# Reading a Mixed Surface: An Antibody Fv Against Hfq

How does an antibody grip a surface that is greasy in one place and strongly charged in the next? That is the problem posed by this site on Hfq, a bacterial RNA-binding protein, here from Alphaproteobacteria. Phenylalanine, leucine and valine side chains offer oily footing, two arginines bring positive charge, and an aspartate sits right beside one of them. A binder has to satisfy all of these at once.

Every structure and every binding outcome below comes from computation; nothing here has been measured.

The target, Hfq: MDSHNVQDVFLSHLHTKRTPVTVFLMNGIRLLGTIDSFDKFSLVLRRDRHSQIVYKHTISTIVPLTVVQLFERQGSPQQGRTLSLRS

The starting antibody, heavy chain (HC) then light chain (LC): VH: EVQLVESGGGLVQPGGSLRLSCAASGFTIIDNYMSWVRQAPGKGLEWVSLIIVYYGIKYYADSVKGRFTISRDNSKNTLYLQMNSLRAEDTAVYYCAREGVIDLRFALDVWGQGTLVTVSS VL: DIQMTQSPSSLSASVGDRVTITCQASQDVGSYLNWYQQKPGKAPKLLIYDASTLYTGVPSRFSGSGSGTDFTFTISSLQPEDIATYYCQQARQTKVTFGQGTKVEIK

Structure prediction before any mutation:
């Protein structure tokens, strides 16, 4: 994986952490699940025991349900710091 | 105890403006998807708007797009609905609601008691 | 947009009766189908999500079934406190839509 590819870093992080996501499709459909795998053109989204392939060109937005770690790492040169969530 | 409380409803003339507030307690809105749903007197439920609070990503029903703006103030744990260019058909009880936690499949699991907006000359 | 059609629009039944409400989507919604109860003058309450999963604290006399476009909501033994209007709602699209409601009354 190219370490400068923002998409690959983003997807790899979500996959590794098993972060739940909402995938908003261009046609107005939304999908809930975790990213099981991905390549250049597609991703596999798992929900419970079901898996489905989702082609990247059909995706409008991928929204992680827990995002604090991702934004901290992308926006900060200091690794290992964690943002506190508001309570 | 998880709670949502709407306020700001009232009587307003056609073409007028009104801002609704929804104060949340027992959870933080920044971690949630939040919606407005309305109900005209004697009628069914109609979804109005959704915000993915952390990112500020917003969606609107076609009937209100361009006239209504959903927003929030995370420091006050409060959701807003700015309603402009009001019409008689906007008369309804307005509810704020939380789209549920993980695995509730976007179900609206927490509702406020609603605030009445009447658009009449 | 996906339209949701409930049937019947109203019904009257006796305490202890089995009550069945149907909900039909104009397009496939998978299992993204929720049921709400709204008592007069009150906000809706979630009863069932994901077509058939009972929300926490909801009595077991309530149940749901179906997938795709055809869904059923059942009260196995109607109680006096179940007087309400019941709504189905699809959540497959970001632009969610509700059925028109089914008013349930006691004879």

Residues are numbered sequentially along each chain, not by an antibody scheme. In the starting model, HC Ile52 and Tyr59 cover the target's Phe24, HC Phe106 lies over Thr22, Arg30 and Leu32, and HC Glu99 forms a salt bridge with Arg30. HC Arg105 pairs with Asp48, while LC Asp50 pairs with Arg47. LC CDR3 runs alongside Gly28 to Arg30, largely through backbone hydrogen bonds. This design is the first reference.

## The heavy chain's outer loops

Q: HC Tyr54 sits in CDR2. What if it loses its whole side chain, Tyr54 to Gly?

A: Predicted binding is essentially unchanged, and the reference stays. Tyr54 rests against the target's Val67, and Gly54 has no lasting contact to replace that. The tyrosine's contact probably contributes little, since removing it costs nothing visible.

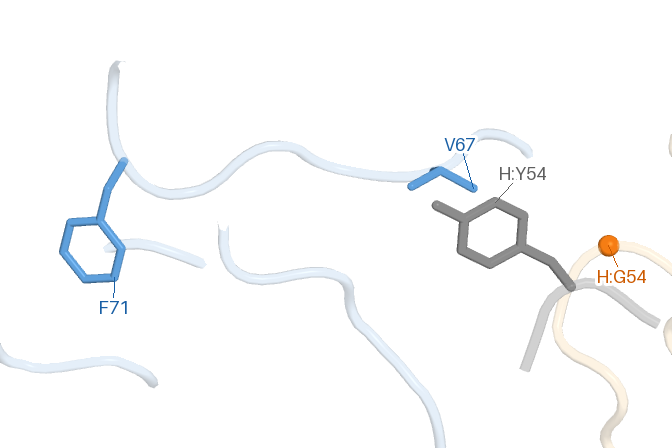
HC Tyr54 to Gly near target residues Val67 and Phe71, with the old side chain gray, the new one orange and the target blue. Throughout, dashed lines are the polar contacts of just the one model drawn; the discussion ignores those that don't recur across predictions.

Q: In CDR1, can a large aromatic do more than a small acid, with HC Asp31 to Tyr?

A: The mutant comes out level with the reference, which is kept. Asp31 has no steady partner on the target, and Tyr31 finds only a glancing one in Arg81. LC Ser31 also loses its hydrogen bond to Arg47. The new contact is probably too slight to matter.

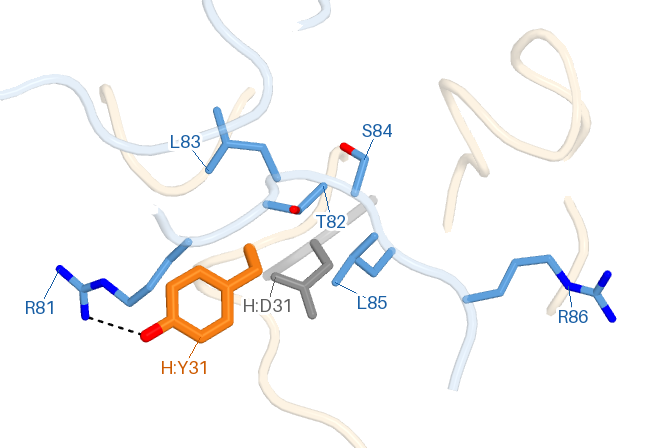
HC Asp31 to Tyr beside the target's Arg81 to Arg86 stretch.

## The Arg47 corner

Q: Two mutations arrive together here: HC Arg105 to Trp in CDR3 and LC Gln93 to Leu in CDR3. How does the pair fare?

A: Predicted affinity neither rises nor falls appreciably, so the reference remains. Trp105 still lies against Arg47 but gives up the salt bridge that Arg105 makes with Asp48. Leu93 gains contact with Gly28 and Ile29, while the backbone hydrogen bond from position 93 to Arg30 disappears. LC Ser31, Tyr32 and Asp50 also lose contacts with Arg47. Gains in greasy contact may offset the polar losses, but the pair cannot show what each mutation does alone.

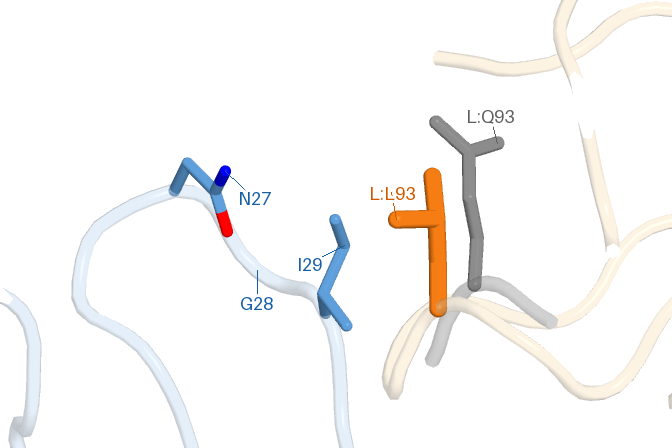
LC Gln93 to Leu near target residues Asn27, Gly28 and Ile29.

Q: What follows from another pair, HC Phe106 to Trp in CDR3 with LC Asp50 to Tyr in CDR2?

A: Predicted binding holds steady, and neither mutation is carried forward. Trp106 keeps Phe106's contacts with Thr22, Arg30 and Leu32 and adds Leu31. Tyr50 swaps Asp50's salt bridge with Arg47 for a hydrogen bond, and LC Ser31 and Tyr32 lose hydrogen bonds nearby. One aromatic replacing another plausibly preserves the greasy contact, though the separate effects remain hidden.

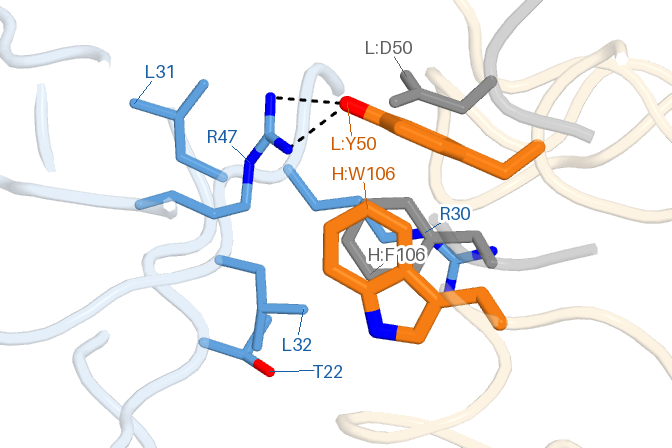
HC Phe106 to Trp and LC Asp50 to Tyr around target residues Thr22, Arg30, Leu31, Leu32 and Arg47.

## Light chain CDR3 along the Arg30 strand

Q: LC Ala91 is a tiny residue in CDR3. Does adding a single hydroxyl, Ala91 to Ser, matter?

A: Predicted binding is improved, and this mutant becomes the new reference. Position 91 keeps its backbone hydrogen bond to Arg30. The pose shifts around it: HC Leu104 now meets Arg47 and LC Gln93 meets Gly28, while HC Ile102 leaves Pro20 and Leu65. Serine's small size and polarity seem compatible with this spot, but its own contacts do not explain the gain.

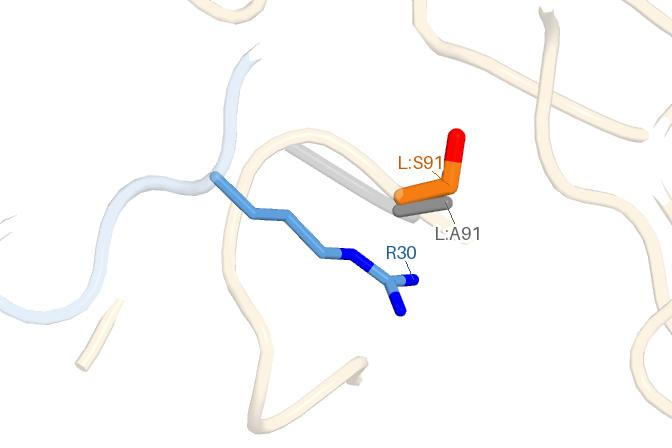
LC Ala91 to Ser beside the target's Arg30, with the old binder laid onto the new pose.

Q: Now LC Ser91 goes back to Ala while its neighbor changes too, LC Arg92 to Tyr. Where does that leave the mutant?

A: It ranks about even with the reference, which therefore keeps Ser91 and Arg92. Ala91 retains the backbone hydrogen bond to Arg30. Tyr92 keeps Arg92's contact with Ile29 and its backbone pairing with Arg30, and also reaches Leu31. Against that, Gln93 loses Gly28 and its own backbone bond to Arg30. Tyr92's added contact may balance some loss, but nothing here isolates it.

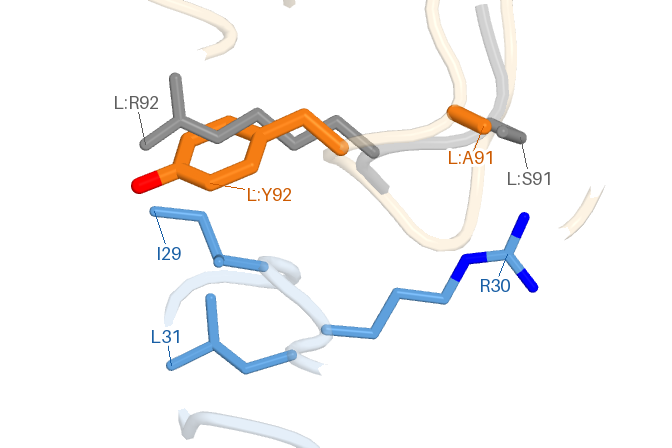
LC Ser91 to Ala and LC Arg92 to Tyr next to target residues Ile29, Arg30 and Leu31.

## Charge and bulk around Arg47

Q: With an arginine nearby, is an acid welcome in LC CDR1, as in LC Ser31 to Glu?

A: Predicted binding is reduced, and the reference stands. Ser31 only brushes Arg47, and Glu31 makes no lasting contact at all, despite its opposite charge. LC Gln93 also loses Gly28. The longer side chain may simply fit this spot less well than serine.

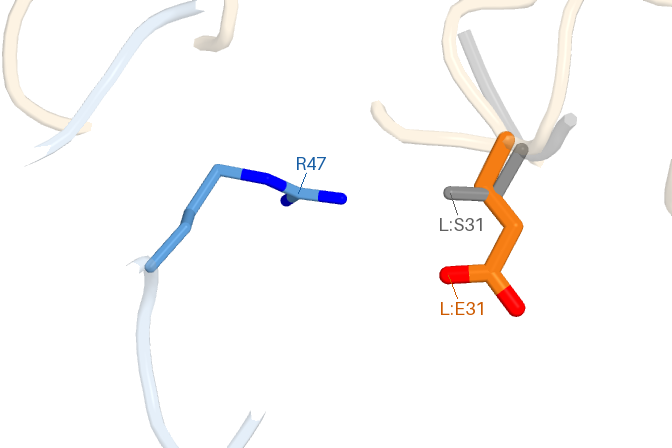
LC Ser31 to Glu near the target's Arg47, with the old binder laid onto the new pose.

Q: What if two neighbors in HC CDR3 change at once, Arg105 to Tyr and Phe106 to Trp?

A: Predicted affinity falls sharply; the reference keeps both original residues. Tyr105 forms hydrogen bonds to Arg47 and Asp48, but Arg105's salt bridge with Asp48 is gone. Trp106 again covers Thr22, Arg30, Leu31 and Leu32. Losing the positive charge beside Asp48 may hurt, though the pair leaves the blame unassigned.

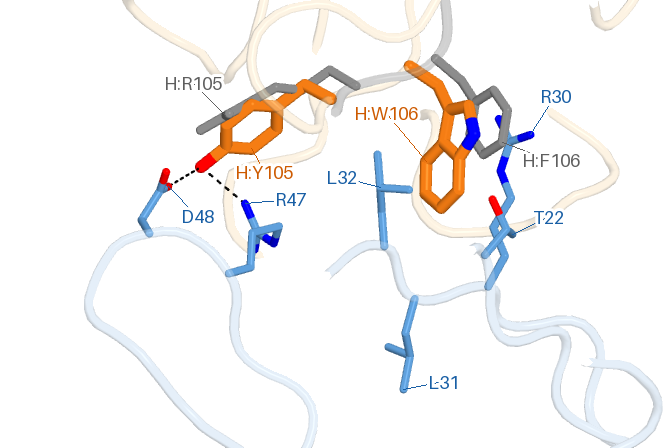
HC Arg105 to Tyr and HC Phe106 to Trp around target residues Thr22, Arg30, Leu31, Leu32, Arg47 and Asp48.

## Light chain CDR3 against Phe24 and Gly28

Q: LC Thr94 in CDR3 lies close to greasy surface. How does a greasier side chain do, Thr94 to Ile?

A: Predicted binding is strongly reduced, so threonine stays in the reference. On paper Ile94 looks richer: it keeps Phe24 and the backbone pairing with Gly28, and adds side-chain contact with Gly28 and Arg30. Only LC Gln93's contact with Gly28 is lost. The contacts do not explain so large a drop.

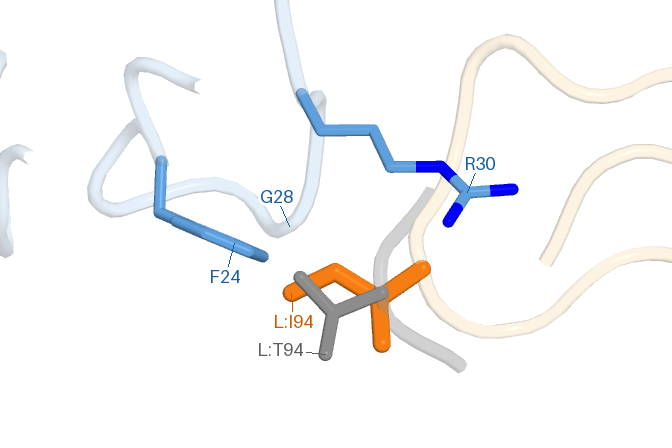
LC Thr94 to Ile against target residues Phe24, Gly28 and Arg30.

Q: Two greasy enlargements come together in the CDR3 loops, HC Val101 to Ile and LC Gln93 to Phe. What do they do?

A: Predicted affinity rises, and both mutations enter the new reference. Ile101 keeps Val101's contacts with Leu32 and Leu65. Phe93 holds Gly28 and adds Ile29, giving up the backbone hydrogen bond to Arg30, while Thr94's side chain now bonds to the backbone of Gly28. More nonpolar surface against the target may help, but the credit belongs to the pair.

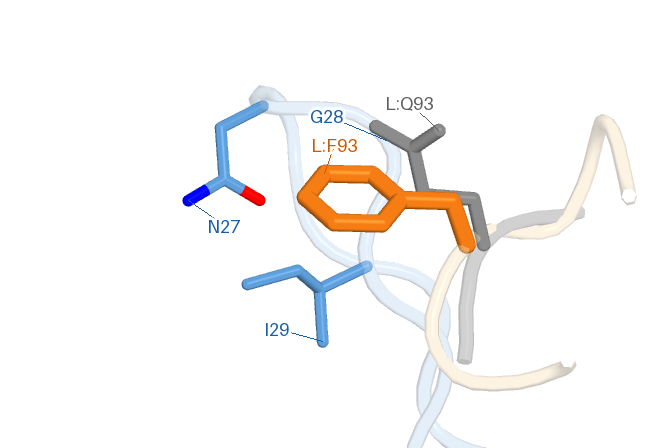
LC Gln93 to Phe near target residues Asn27, Gly28 and Ile29.

## The tip of heavy chain CDR3

Q: How does HC Arg105 to Tyr behave on its own?

A: Predicted binding is reduced, and Arg105 remains in the reference. Arg105 bridges to Asp48 and lies along Arg47, even though those two arginines carry like charges. Tyr105 only grazes Leu32 and Arg47. The loss of the charge pairing with Asp48 is a likely contributor.

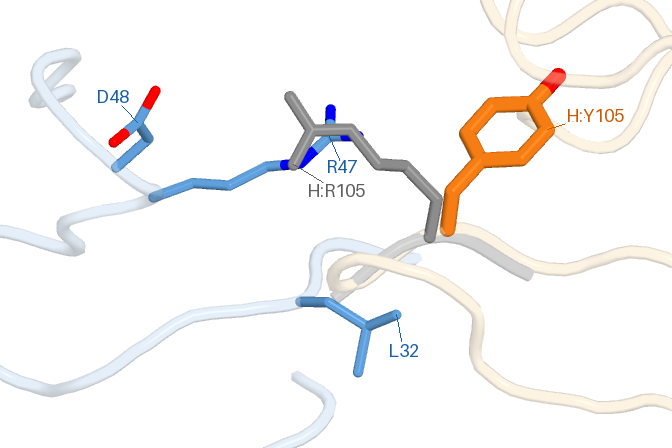
HC Arg105 to Tyr beside target residues Leu32, Arg47 and Asp48.

Q: Next door, what if an aromatic gives way to an acid, HC Phe106 to Asp?

A: Predicted affinity falls steeply, and the reference keeps Phe106. Asp106 gains a salt bridge with Arg47 and still meets Leu32, but Phe106's contacts with Thr22 and Arg30 vanish. HC Leu104 and Arg105 also come away from Arg47. One new charge pair probably cannot repay the lost aromatic surface.

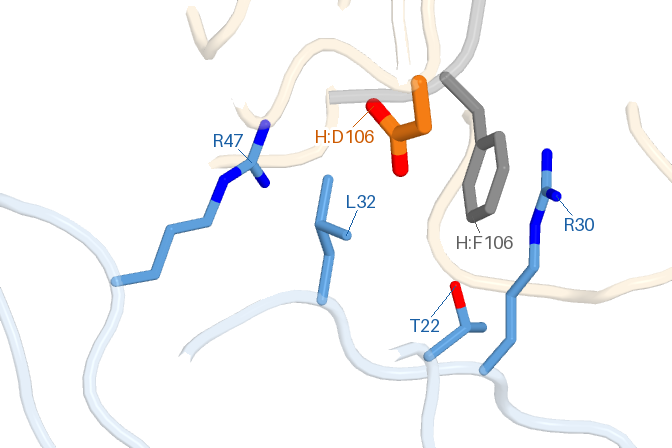
HC Phe106 to Asp among target residues Thr22, Arg30, Leu32 and Arg47.

## From the Phe24 patch back to CDR1

Q: What happens when HC Ile52 to Phe in CDR2 is joined by LC Ser31 to Leu in CDR1?

A: The mutant's predicted binding is much reduced, and neither mutation is kept. Phe52 holds the same partners as Ile52, Phe24 and Val63. Leu31 trades a faint touch on Arg47 for contact with His50. Elsewhere, HC Leu104 and Arg105 lose Arg47 and LC Thr94 loses Phe24. The added bulk may disturb the fit, but which mutation is responsible stays open.

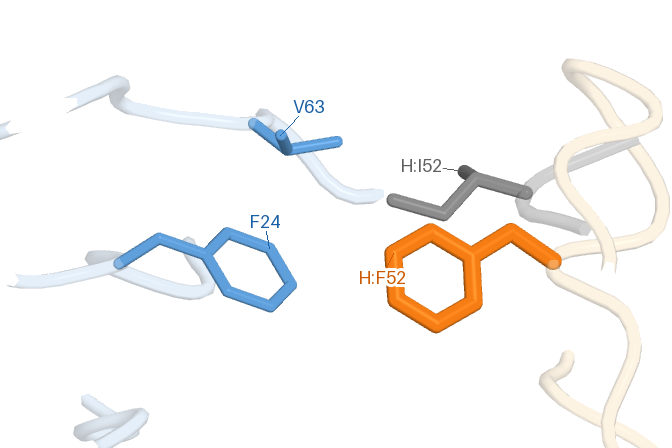
HC Ile52 to Phe against target residues Phe24 and Val63.

Q: LC Tyr32, also in CDR1, is large and aromatic. Would a small polar residue serve, Tyr32 to Asn?

A: Predicted binding is improved, and Asn32 joins the reference. This is surprising from the contacts alone: Tyr32 lies against Arg47 and hydrogen-bonds to it, while Asn32 scarcely reaches it. Perhaps the smaller side chain relieves crowding, but the contacts do not show that.

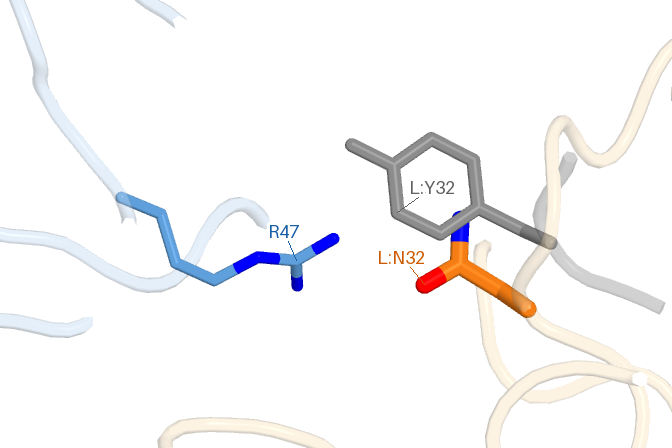
LC Tyr32 to Asn beside the target's Arg47.

Q: And in HC CDR1, does one more carbon on an acid matter, Asp31 to Glu?

A: Predicted affinity stays about where it was, and the reference keeps Asp31. Neither acid has a steady contact with the target, and both carry the same charge, so a flat result is unsurprising.

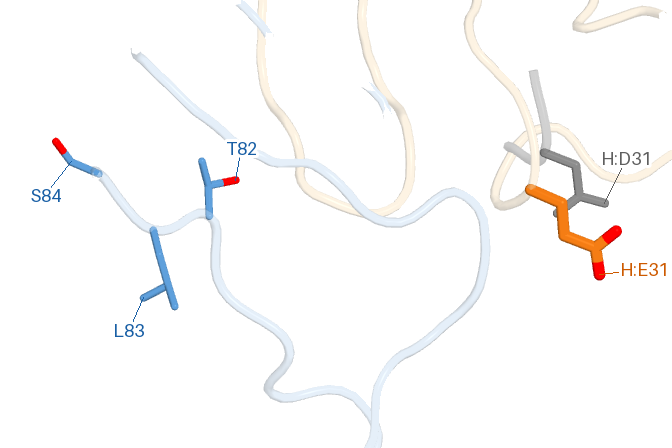
HC Asp31 to Glu near target residues Thr82, Leu83 and Ser84.

## The assembled interface

The best design is the last reference, carrying HC Val101 to Ile and LC Tyr32 to Asn, Ala91 to Ser and Gln93 to Phe. Its predicted binding is far better than the starting antibody's, and its modelled interface is a confident one.

The final antibody, heavy chain then light chain: VH: EVQLVESGGGLVQPGGSLRLSCAASGFTIIDNYMSWVRQAPGKGLEWVSLIIVYYGIKYYADSVKGRFTISRDNSKNTLYLQMNSLRAEDTAVYYCAREGIIDLRFALDVWGQGTLVTVSS VL: DIQMTQSPSSLSASVGDRVTITCQASQDVGSNLNWYQQKPGKAPKLLIYDASTLYTGVPSRFSGSGSGTDFTFTISSLQPEDIATYYCQQSRFTKVTFGQGTKVEIK

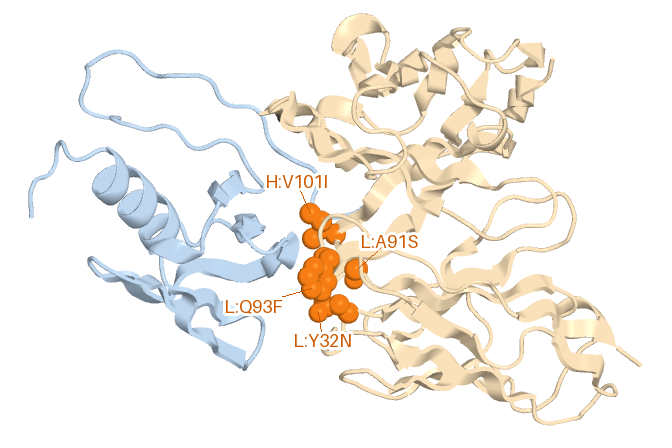
The whole final complex, with the target pale blue, the binder pale orange and the side chains that differ from the start as orange spheres.

## What this target wants from a binder

The predictions favor an aromatic at HC 106, over Thr22, Arg30 and Leu32. Phenylalanine is the safe choice; tryptophan was tried only alongside other mutations, with mixed results, and aspartate is one to avoid. At HC 105 they favor arginine, which can pair with Asp48. Tyrosine there is predicted to weaken binding, while tryptophan broke even only with a partner mutation.

In LC CDR3, they favor small, polar serine at 91 and threonine at 94, where isoleucine is strongly disfavored. Phenylalanine at 93, against Gly28 and Ile29, looks promising together with isoleucine at HC 101, though neither has been tested alone. In LC CDR1, near Arg47, modest polar side chains do best: asparagine at 32 and serine at 31, with glutamate at 31 disfavored and leucine there doubtful.

HC 31 and HC 54 appear tolerant. HC Tyr33, Ile52, Tyr55, Tyr59 and Glu99 keep contacts throughout the greasy patch and with Arg30, but their importance is untested or, for Ile52, unresolved. The broader lesson is that a longer list of contacts does not guarantee stronger predicted binding: fit counts too.